# Reviewing a nanobody against a plasmid stabilization protein

The target is a plasmid stabilization protein from Planctomycetota, possibly a single domain of it.

Target sequence: MVVAYARHKDLASIPKKDAQHIADAVFALEKGFKGDIKKLTNFSPEYRLRVKDWRILFEVSENKIIVYRILHRKEAYR

Its site spans strands and adjoining loops. The strands carry basic K38, R48, R50, R55 and R69 alongside L57 and L71, while the loops contribute L40, F43, P45, R73, K74, A76 and Y77.

The starting binder is a 113-residue nanobody (VHH): EVQLVESGGGVVQPGGSLRLSCVASRILLSTDYMAWYRQTPGNQRDWLATIDEDDDLDYADSVKGRFTVSRDNAKNTVYLQMNSLRPEDTALYYCRDPVRDYWGQGTLVTVSS

Structure prediction before any mutation:
Amino acid sequence: MVVAYARHKDLASIPKKDAQHIADAVFALEKGFKGDIKKLTNFSPEYRLRVKDWRILFEVSENKIIVYRILHRKEAYR
Amino acid sequence: EVQLVESGGGVVQPGGSLRLSCVASRILLSTDYMAWYRQTPGNQRDWLATIDEDDDLDYADSVKGRFTVSRDNAKNTVYLQMNSLRPEDTALYYCRDPVRDYWGQGTLVTVSS
């Protein structure tokens, strides 16, 4: 699968210590839809990948993963 | 687009309680991720609380133990229960959808003796 990011601002806001964990989790997702994945009912984007305190909201379309948001559960003031 | 409408603001005496509501309407998305903020004149918006898709809750230290967030998925509504209110809690209160970066219009809470 190919991964695309819809909001580059989210990428820029990730602390370096967390960036590797998120990158590893997205890589695992890309290779086999693996990780702590939840399908959200009546929600768009339709999937959430949990990585520690981070939530990665994404969609899947034809062998492409589109990451809509990367949210920290405690950083609502960004 | 998601529209967020806060309600339940008003005037209350110190020590009192008030419950705010945040309703997500039309072109409905789930209220899986919601956050509450408040703002006083001339200041930035202060984060208060967040509820996520697993009902995990987080609170700012200034309100922890006094404010409680809950959700009613059947009504597509998130609540902020405010107890032991202080004059310092006087502010315009907002809910926010952090996924879509949408804000409500705000509801005014005044705590005065």
């Amino acid at each position: 699968m190919v991964v695309a990011y819809a909001r580059h601002k989210d990428l820029a806001s990730i602390p370096k210590k967390d960036a590797q964990h998120i990158a590893d989790a997205v890589f695992a997702l890309e290779k086999g839809f693996k990780g702590d994945i939840k399908k959200l009912t009546n929600f768009s984007p339709e999937y959430r990948l949990r990585v520690k305190d981070w939530r990665i909201l994404f969609e899947v379309s034809e062998n492409k993963i589109i990451v809509y948001r990367i949210l920290h559960r405690k950083e609502a003031y960004r | 687009e998601v529209q967020l409408v806060e309600s339940g603001g008003g005037v209350v005496q110190p020590g009192g309680s008030l419950r705010l509501s945040c309703v997500a309407s039309r072109i409905l998305l789930s209220t899986d991720y919601m956050a509450w903020y408040r703002q006083t004149p001339g200041n930035q918006r202060d984060w208060l609380a967040t509820i996520d898709e697993d009902d995990d809750l987080d609170y700012a230290d200034s309100v922890k133990g006094r404010f409680t967030v809950s959700r009613d998925n059947a009504k597509n509504t998130v609540y902020l229960q405010m107890n032991s209110l202080r004059p310092e809690d006087t502010a315009l209160y907002y809910c926010r959808d952090p996924v879509r970066d949408y804000w409500g219009q705000g509801t005014l809470v005044t705590v005065s003796s």

Numbering is sequential along each chain. Every structure and binding outcome here is computed, and none has been measured. Each step edits the parent, the best design so far. The first parent has no reliably predicted placement on the target.

## Step 1: V99F

V99F in CDR3 ranks worse and is dropped. Phenylalanine offers more hydrophobic surface than valine, but neither design docks convincingly, so contacts cannot explain the difference.

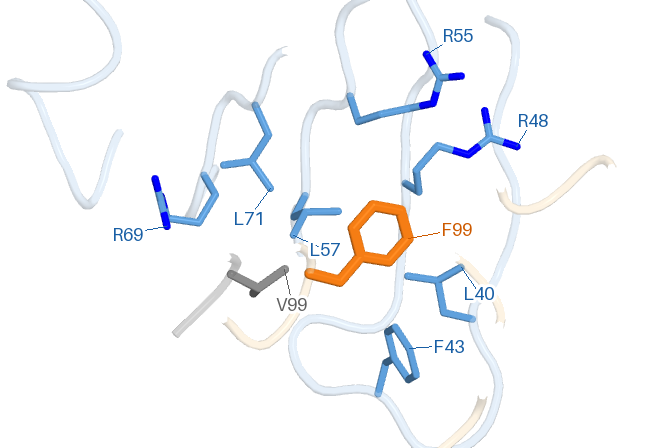
V99F near target L40, R55, L57 and L71, with the old side chain gray, the new one orange and target residues blue. Each close-up shows one of several predicted models, with close polar atoms joined by dashes; the text follows the consensus of the predictions, so the two can differ.

## Step 2: E53D and V99F

Pairing E53D in CDR2 with V99F is predicted to be deleterious. The acid keeps its charge and loses a methylene, but the binding mode remains unresolved. The starting design stays the parent.

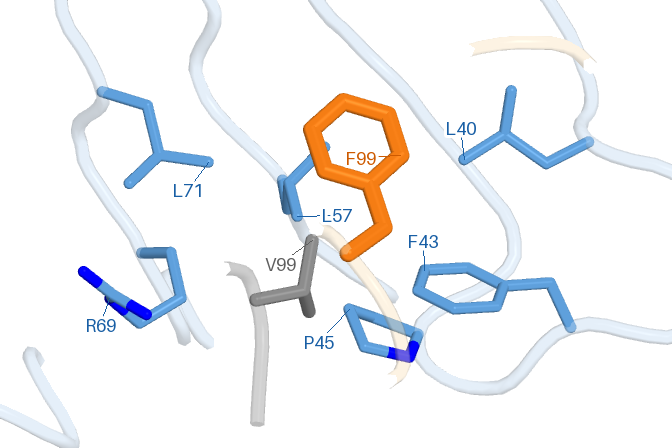
V99F with target L40, F43, P45, L57, R69 and L71.

## Step 3: Y33W

Y33W in CDR1 is predicted to be neutral and is not kept. Enlarging the aromatic ring leaves the placement uncertain, with no dependable contacts to compare.

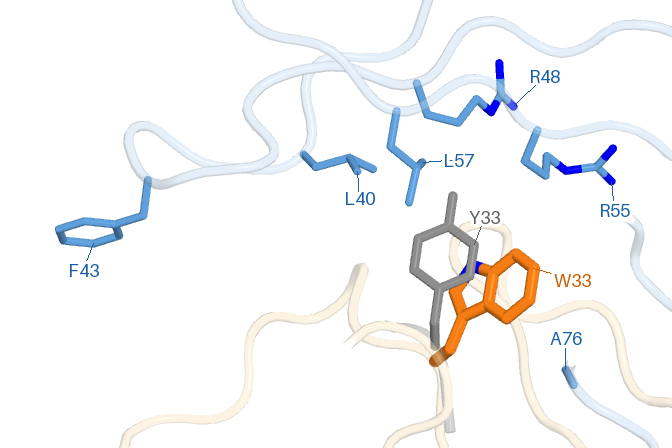
Y33W among target residues including R48, R55, L57 and A76.

## Step 4: E53D and P98L

With E53D and the CDR3 edit P98L, predicted affinity increases, and both carry forward. A defined complex appears. Binder D53 forms salt bridges with target K38 and R48 and a backbone hydrogen bond to K38, while binder L98 makes a backbone hydrogen bond to target R69.

An acid suits these basic strands, and replacing proline frees a backbone amide, which may help CDR3 settle. Neither edit is tested alone, so the credit belongs to the pair.

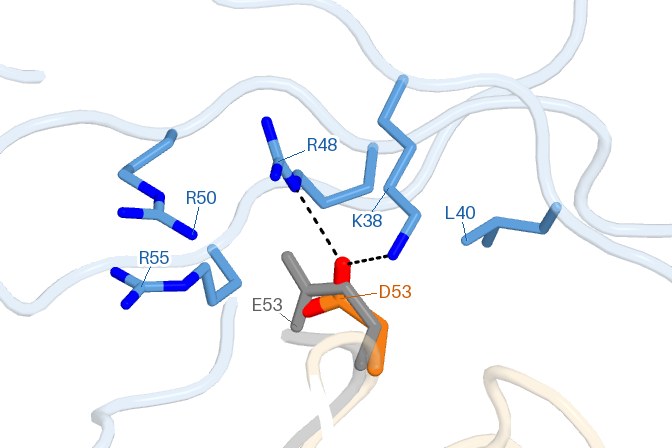
E53D beside target K38, L40, R48, R50 and R55.

## Step 5: I27V and Y33F

The CDR1 edits I27V and Y33F are predicted to be tolerated, with no gain to displace the parent. Binder F33 rests against target R55, L57 and L71 as tyrosine does, suggesting that the hydroxyl is dispensable. Position 27 trades a glancing contact with target N42 for one with F43.

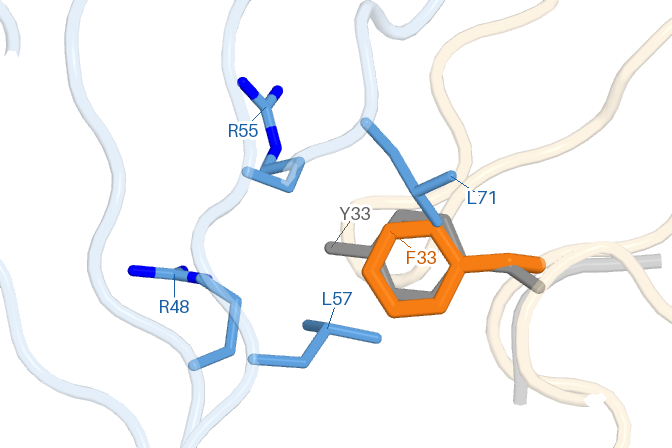
Y33F with target R48, R55, L57 and L71.

## Step 6: D52S and D58E

A design with D52S and D58E in CDR2 is predicted to bind more weakly and is set aside. In the parent, D58 forms salt bridges with target R73 and K74, and D52 grazes target R55. The edited binder has no settled placement. Removing one acid or lengthening the other could each spoil the fit to this basic patch.

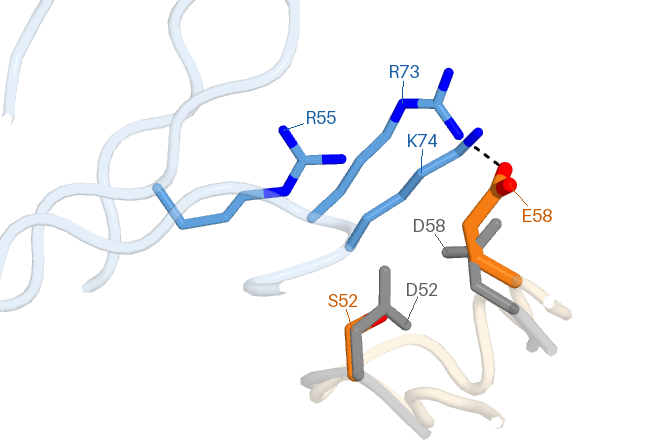
D52S and D58E near target R55, R73 and K74.

## Step 7: R100F

R100F in CDR3 is predicted to be damaging, so the parent stands. Binder R100 hydrogen-bonds to the backbone of target S44, and with phenylalanine the docking becomes uncertain. A plausible cause is that the new side chain has no hydrogen-bond donor.

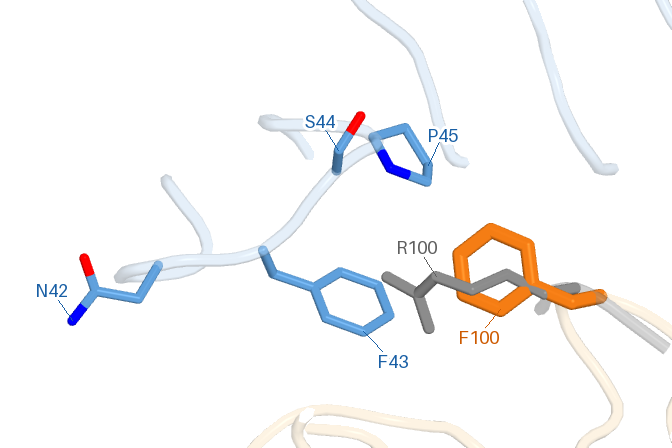
R100F beside target N42, F43, S44 and P45.

## Step 8: Y33W and V99F

Together, Y33W and V99F are predicted to be advantageous, giving a new parent. Binder W33 keeps target R55 and L71, leaves L57 and reaches H72 and R73. Where V99 meets target P45 and L57, F99 covers L40, R55, L57 and L71. Binder framework residues Y37 and W47 also engage target A76 and Y77, respectively.

Large rings plausibly suit this surface of leucines and long arginine side chains. Neither edit helps the starting design alone, so they may need each other or the edits from step 4.

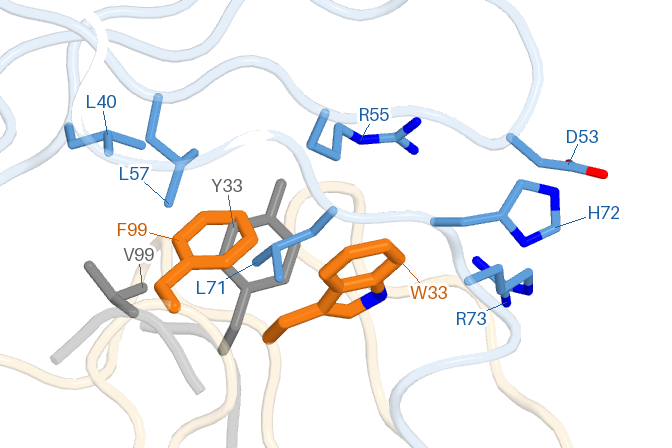
Y33W and V99F with target L40, R55, L57, L71, H72 and R73.

## Step 9: D53S

Predicted affinity decreases sharply with D53S, which is discarded. In this parent, binder D53 pairs with target R48 and R55 and keeps its backbone hydrogen bond to K38. Serine leaves no well-defined complex, suggesting that the negative charge anchors CDR2.

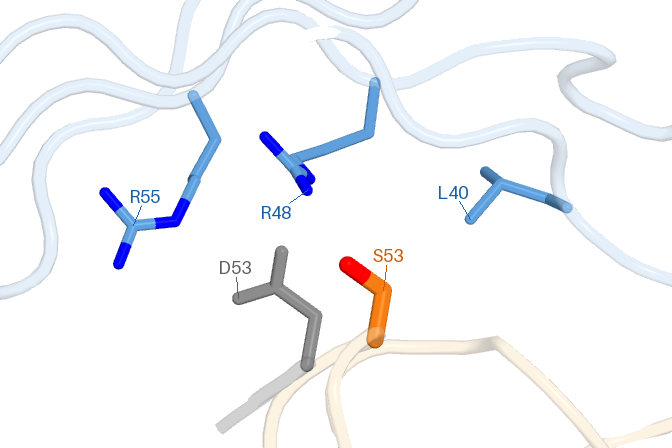
D53S near target L40, R48 and R55.

## Step 10: D56Y and F99W

The combination of D56Y in CDR2 and F99W ranks worse and is not adopted. Binder Y56 only brushes target R73 and K74, while W99 adds target R48 to the phenylalanine's contacts. However, the binder shifts, and CDR1 loses hydrogen bonds to target T41 and N42. Tryptophan may be too bulky here, though its effect is not isolated.

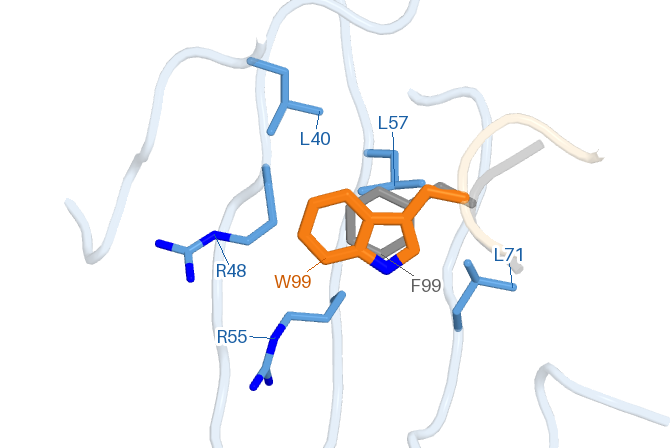
F99W among target L40, R48, R55, L57 and L71.

## Step 11: D53G and R100Y

D53G with R100Y is predicted to be strongly deleterious, leaving the parent unchanged. No trustworthy docking remains to preserve the binder's D53 salt bridges or its R100 hydrogen bond to the target S44 backbone. Given step 9, losing the acid could be enough, so this says little about tyrosine.

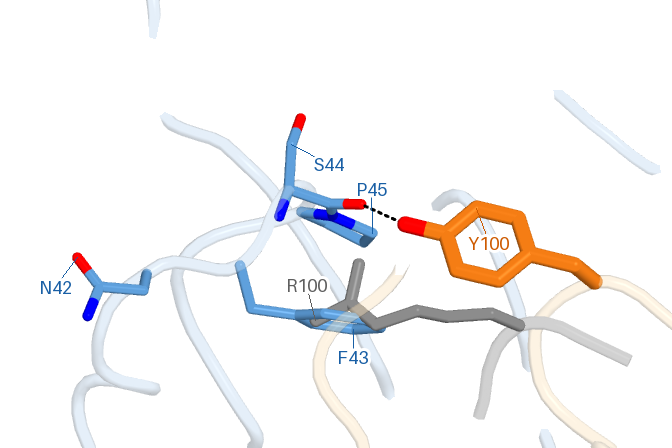
R100Y alongside target N42, F43, S44 and P45.

## Step 12: W33R and D52N

The design carrying W33R and D52N ranks far worse and is dropped. In the parent, W33 lies against target R55, L71, H72 and R73, and D52 forms salt bridges with both arginines. Adding a positive charge and removing a negative one probably suits this basic surface poorly, and the binder loses its defined position.

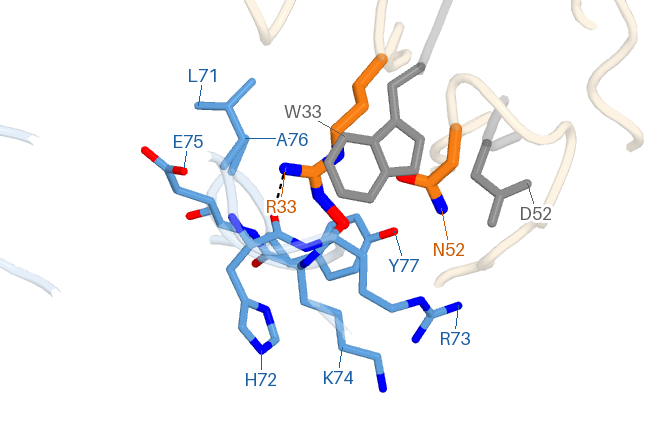
W33R and D52N with the target stretch from L71 to Y77.

## Step 13: L29V and D56K

With L29V in CDR1 and D56K, the binder is predicted to bind more tightly, and both edits are kept. Position 29 has no consistent target contact before or after. Binder K56 packs against target R73, which D56 only skims, although this brings like charges together.

Elsewhere, binder W33 gains target A76 and binder Y37 bonds to the target Y77 backbone, while CDR1 gives up hydrogen bonds to target T41 and N42. These mixed changes do not clearly explain the gain.

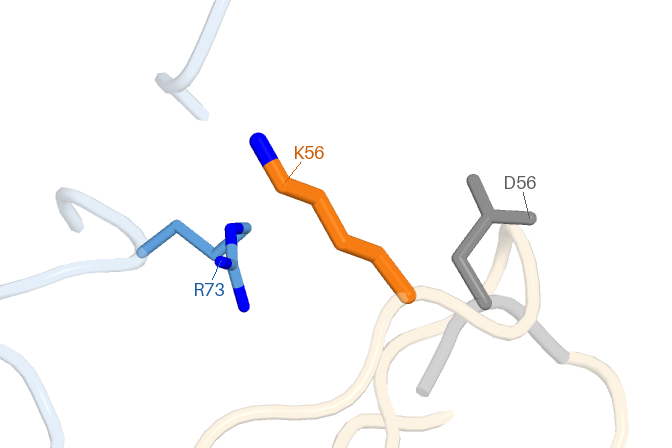
D56K beside target R73.

## Step 14: R100E

R100E is predicted to be severely damaging and is rejected. Binder R100 now lies on target P45 and hydrogen-bonds to its backbone and to T41. With glutamate, no clear binding mode survives. Its carboxylate cannot donate hydrogen bonds, which may be what this loop needs, however basic the rest of the site is.

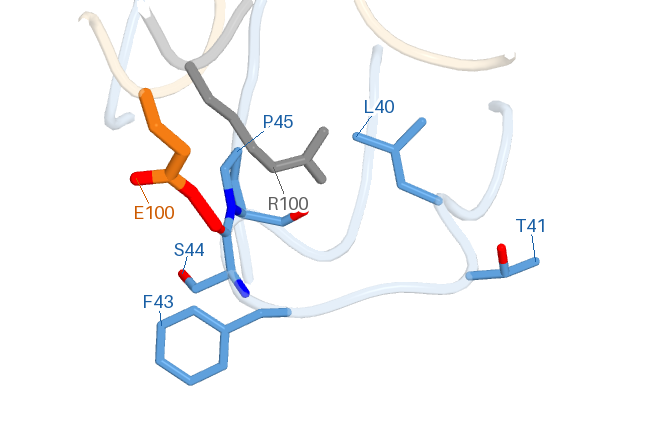
R100E near target L40, T41, F43, S44 and P45.

## Step 15: R26G and W33S

Predicted affinity decreases with the CDR1 edits R26G and W33S, and neither is retained. Binder R26 rests on target F43, whereas glycine makes only marginal contact. Binder S33 gives up the tryptophan's packing against target R55, L71, H72, R73 and A76. The complex persists, and the lost surface at either position could explain the decline.

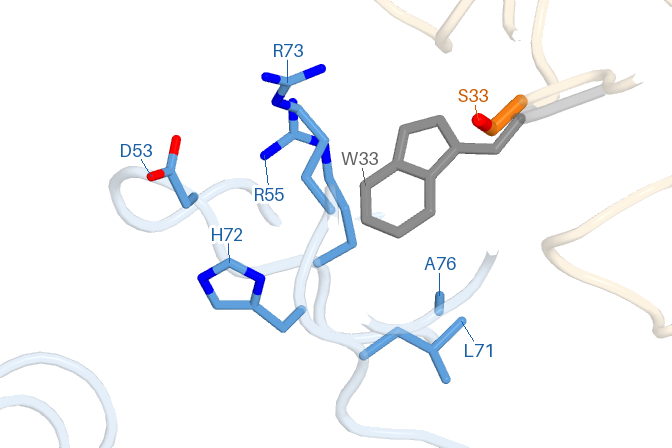
W33S with target R55, L71, H72, R73 and A76.

## Step 16: D32L and R100Y

D32L in CDR1 plus R100Y is predicted to be beneficial and becomes the parent. Binder Y100 preserves the hydrogen bonds to target T41 and the P45 backbone, and extends its packing to L40, T41 and F43. Position 32 makes no lasting target contact in either form.

Tyrosine combines a ring with a donor that phenylalanine and glutamate lack, and unlike in step 11, binder D53 is present. Still, the parent differs from those earlier aromatic tests, and D32L may contribute indirectly.

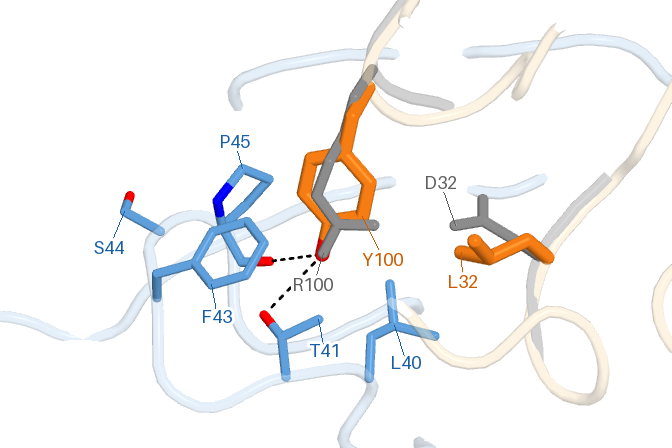
R100Y and D32L with target L40, T41, F43, S44 and P45.

## Step 17: M34I

M34I in CDR1 ranks better and is kept. Neither side chain steadily touches the target, and some contacts disappear, including the hydrogen bond from binder Y100 to target T41. The interface does not explain the gain, though isoleucine might support the loop from within.

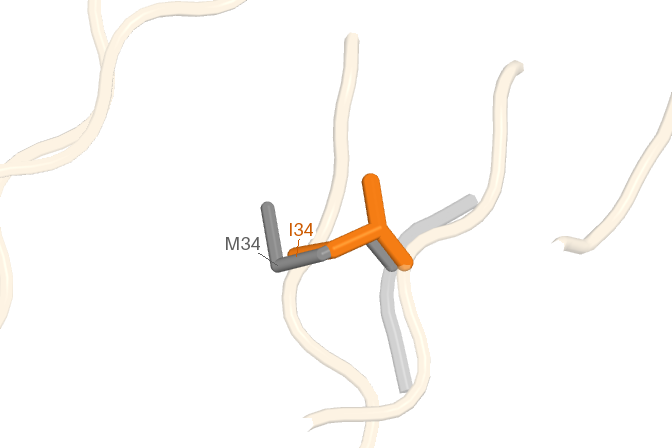
M34I, with no target residue close enough to be drawn.

## The resulting design

The design from step 17 is the best overall and ranks far better than the start. It carries L29V, D32L, Y33W, M34I, E53D, D56K, P98L, V99F and R100Y, and its interface is predicted with confidence.

Final sequence: EVQLVESGGGVVQPGGSLRLSCVASRILVSTLWIAWYRQTPGNQRDWLATIDDDDKLDYADSVKGRFTVSRDNAKNTVYLQMNSLRPEDTALYYCRDLFYDYWGQGTLVTVSS

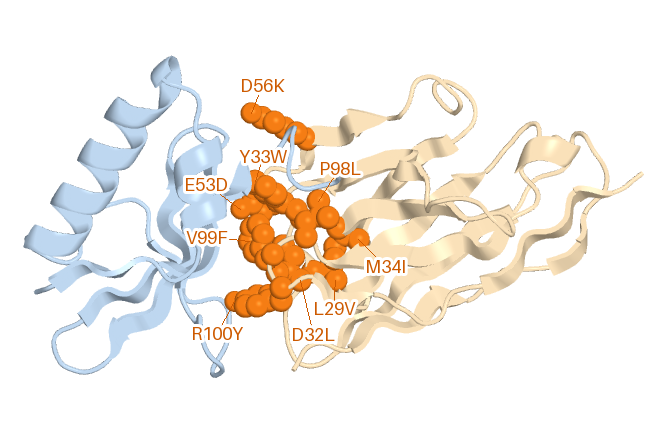
The final complex, with the target pale blue, the binder pale orange and side chains that differ from the start as orange spheres.

## What this target wants from a binder

The predictions favor acids in CDR2 facing the target's basic residues. Binder D52 pairs with target R73, D53 with R55, D54 with R50 and R55, and D58 with R73 and K74. The evidence is clearest for binder D53, whose replacement is tested alone. Position 56 accommodates lysine.

They also favor a cluster of binder aromatics: W33 against target R55, L71, H72 and R73, F99 over target L40, L57 and L71, and Y100 on target L40, F43 and P45. Position 100 appears to need a hydrogen-bond donor, supplied by arginine or tyrosine. Around this core, binder Y37, W47 and L98 hold target Y77.

The predictions argue against removing the acid at binder position 53 or placing glutamate or phenylalanine at 100. Paired edits suggest, less firmly, avoiding small or basic residues at 33, neutral ones at 52 and tryptophan at 99.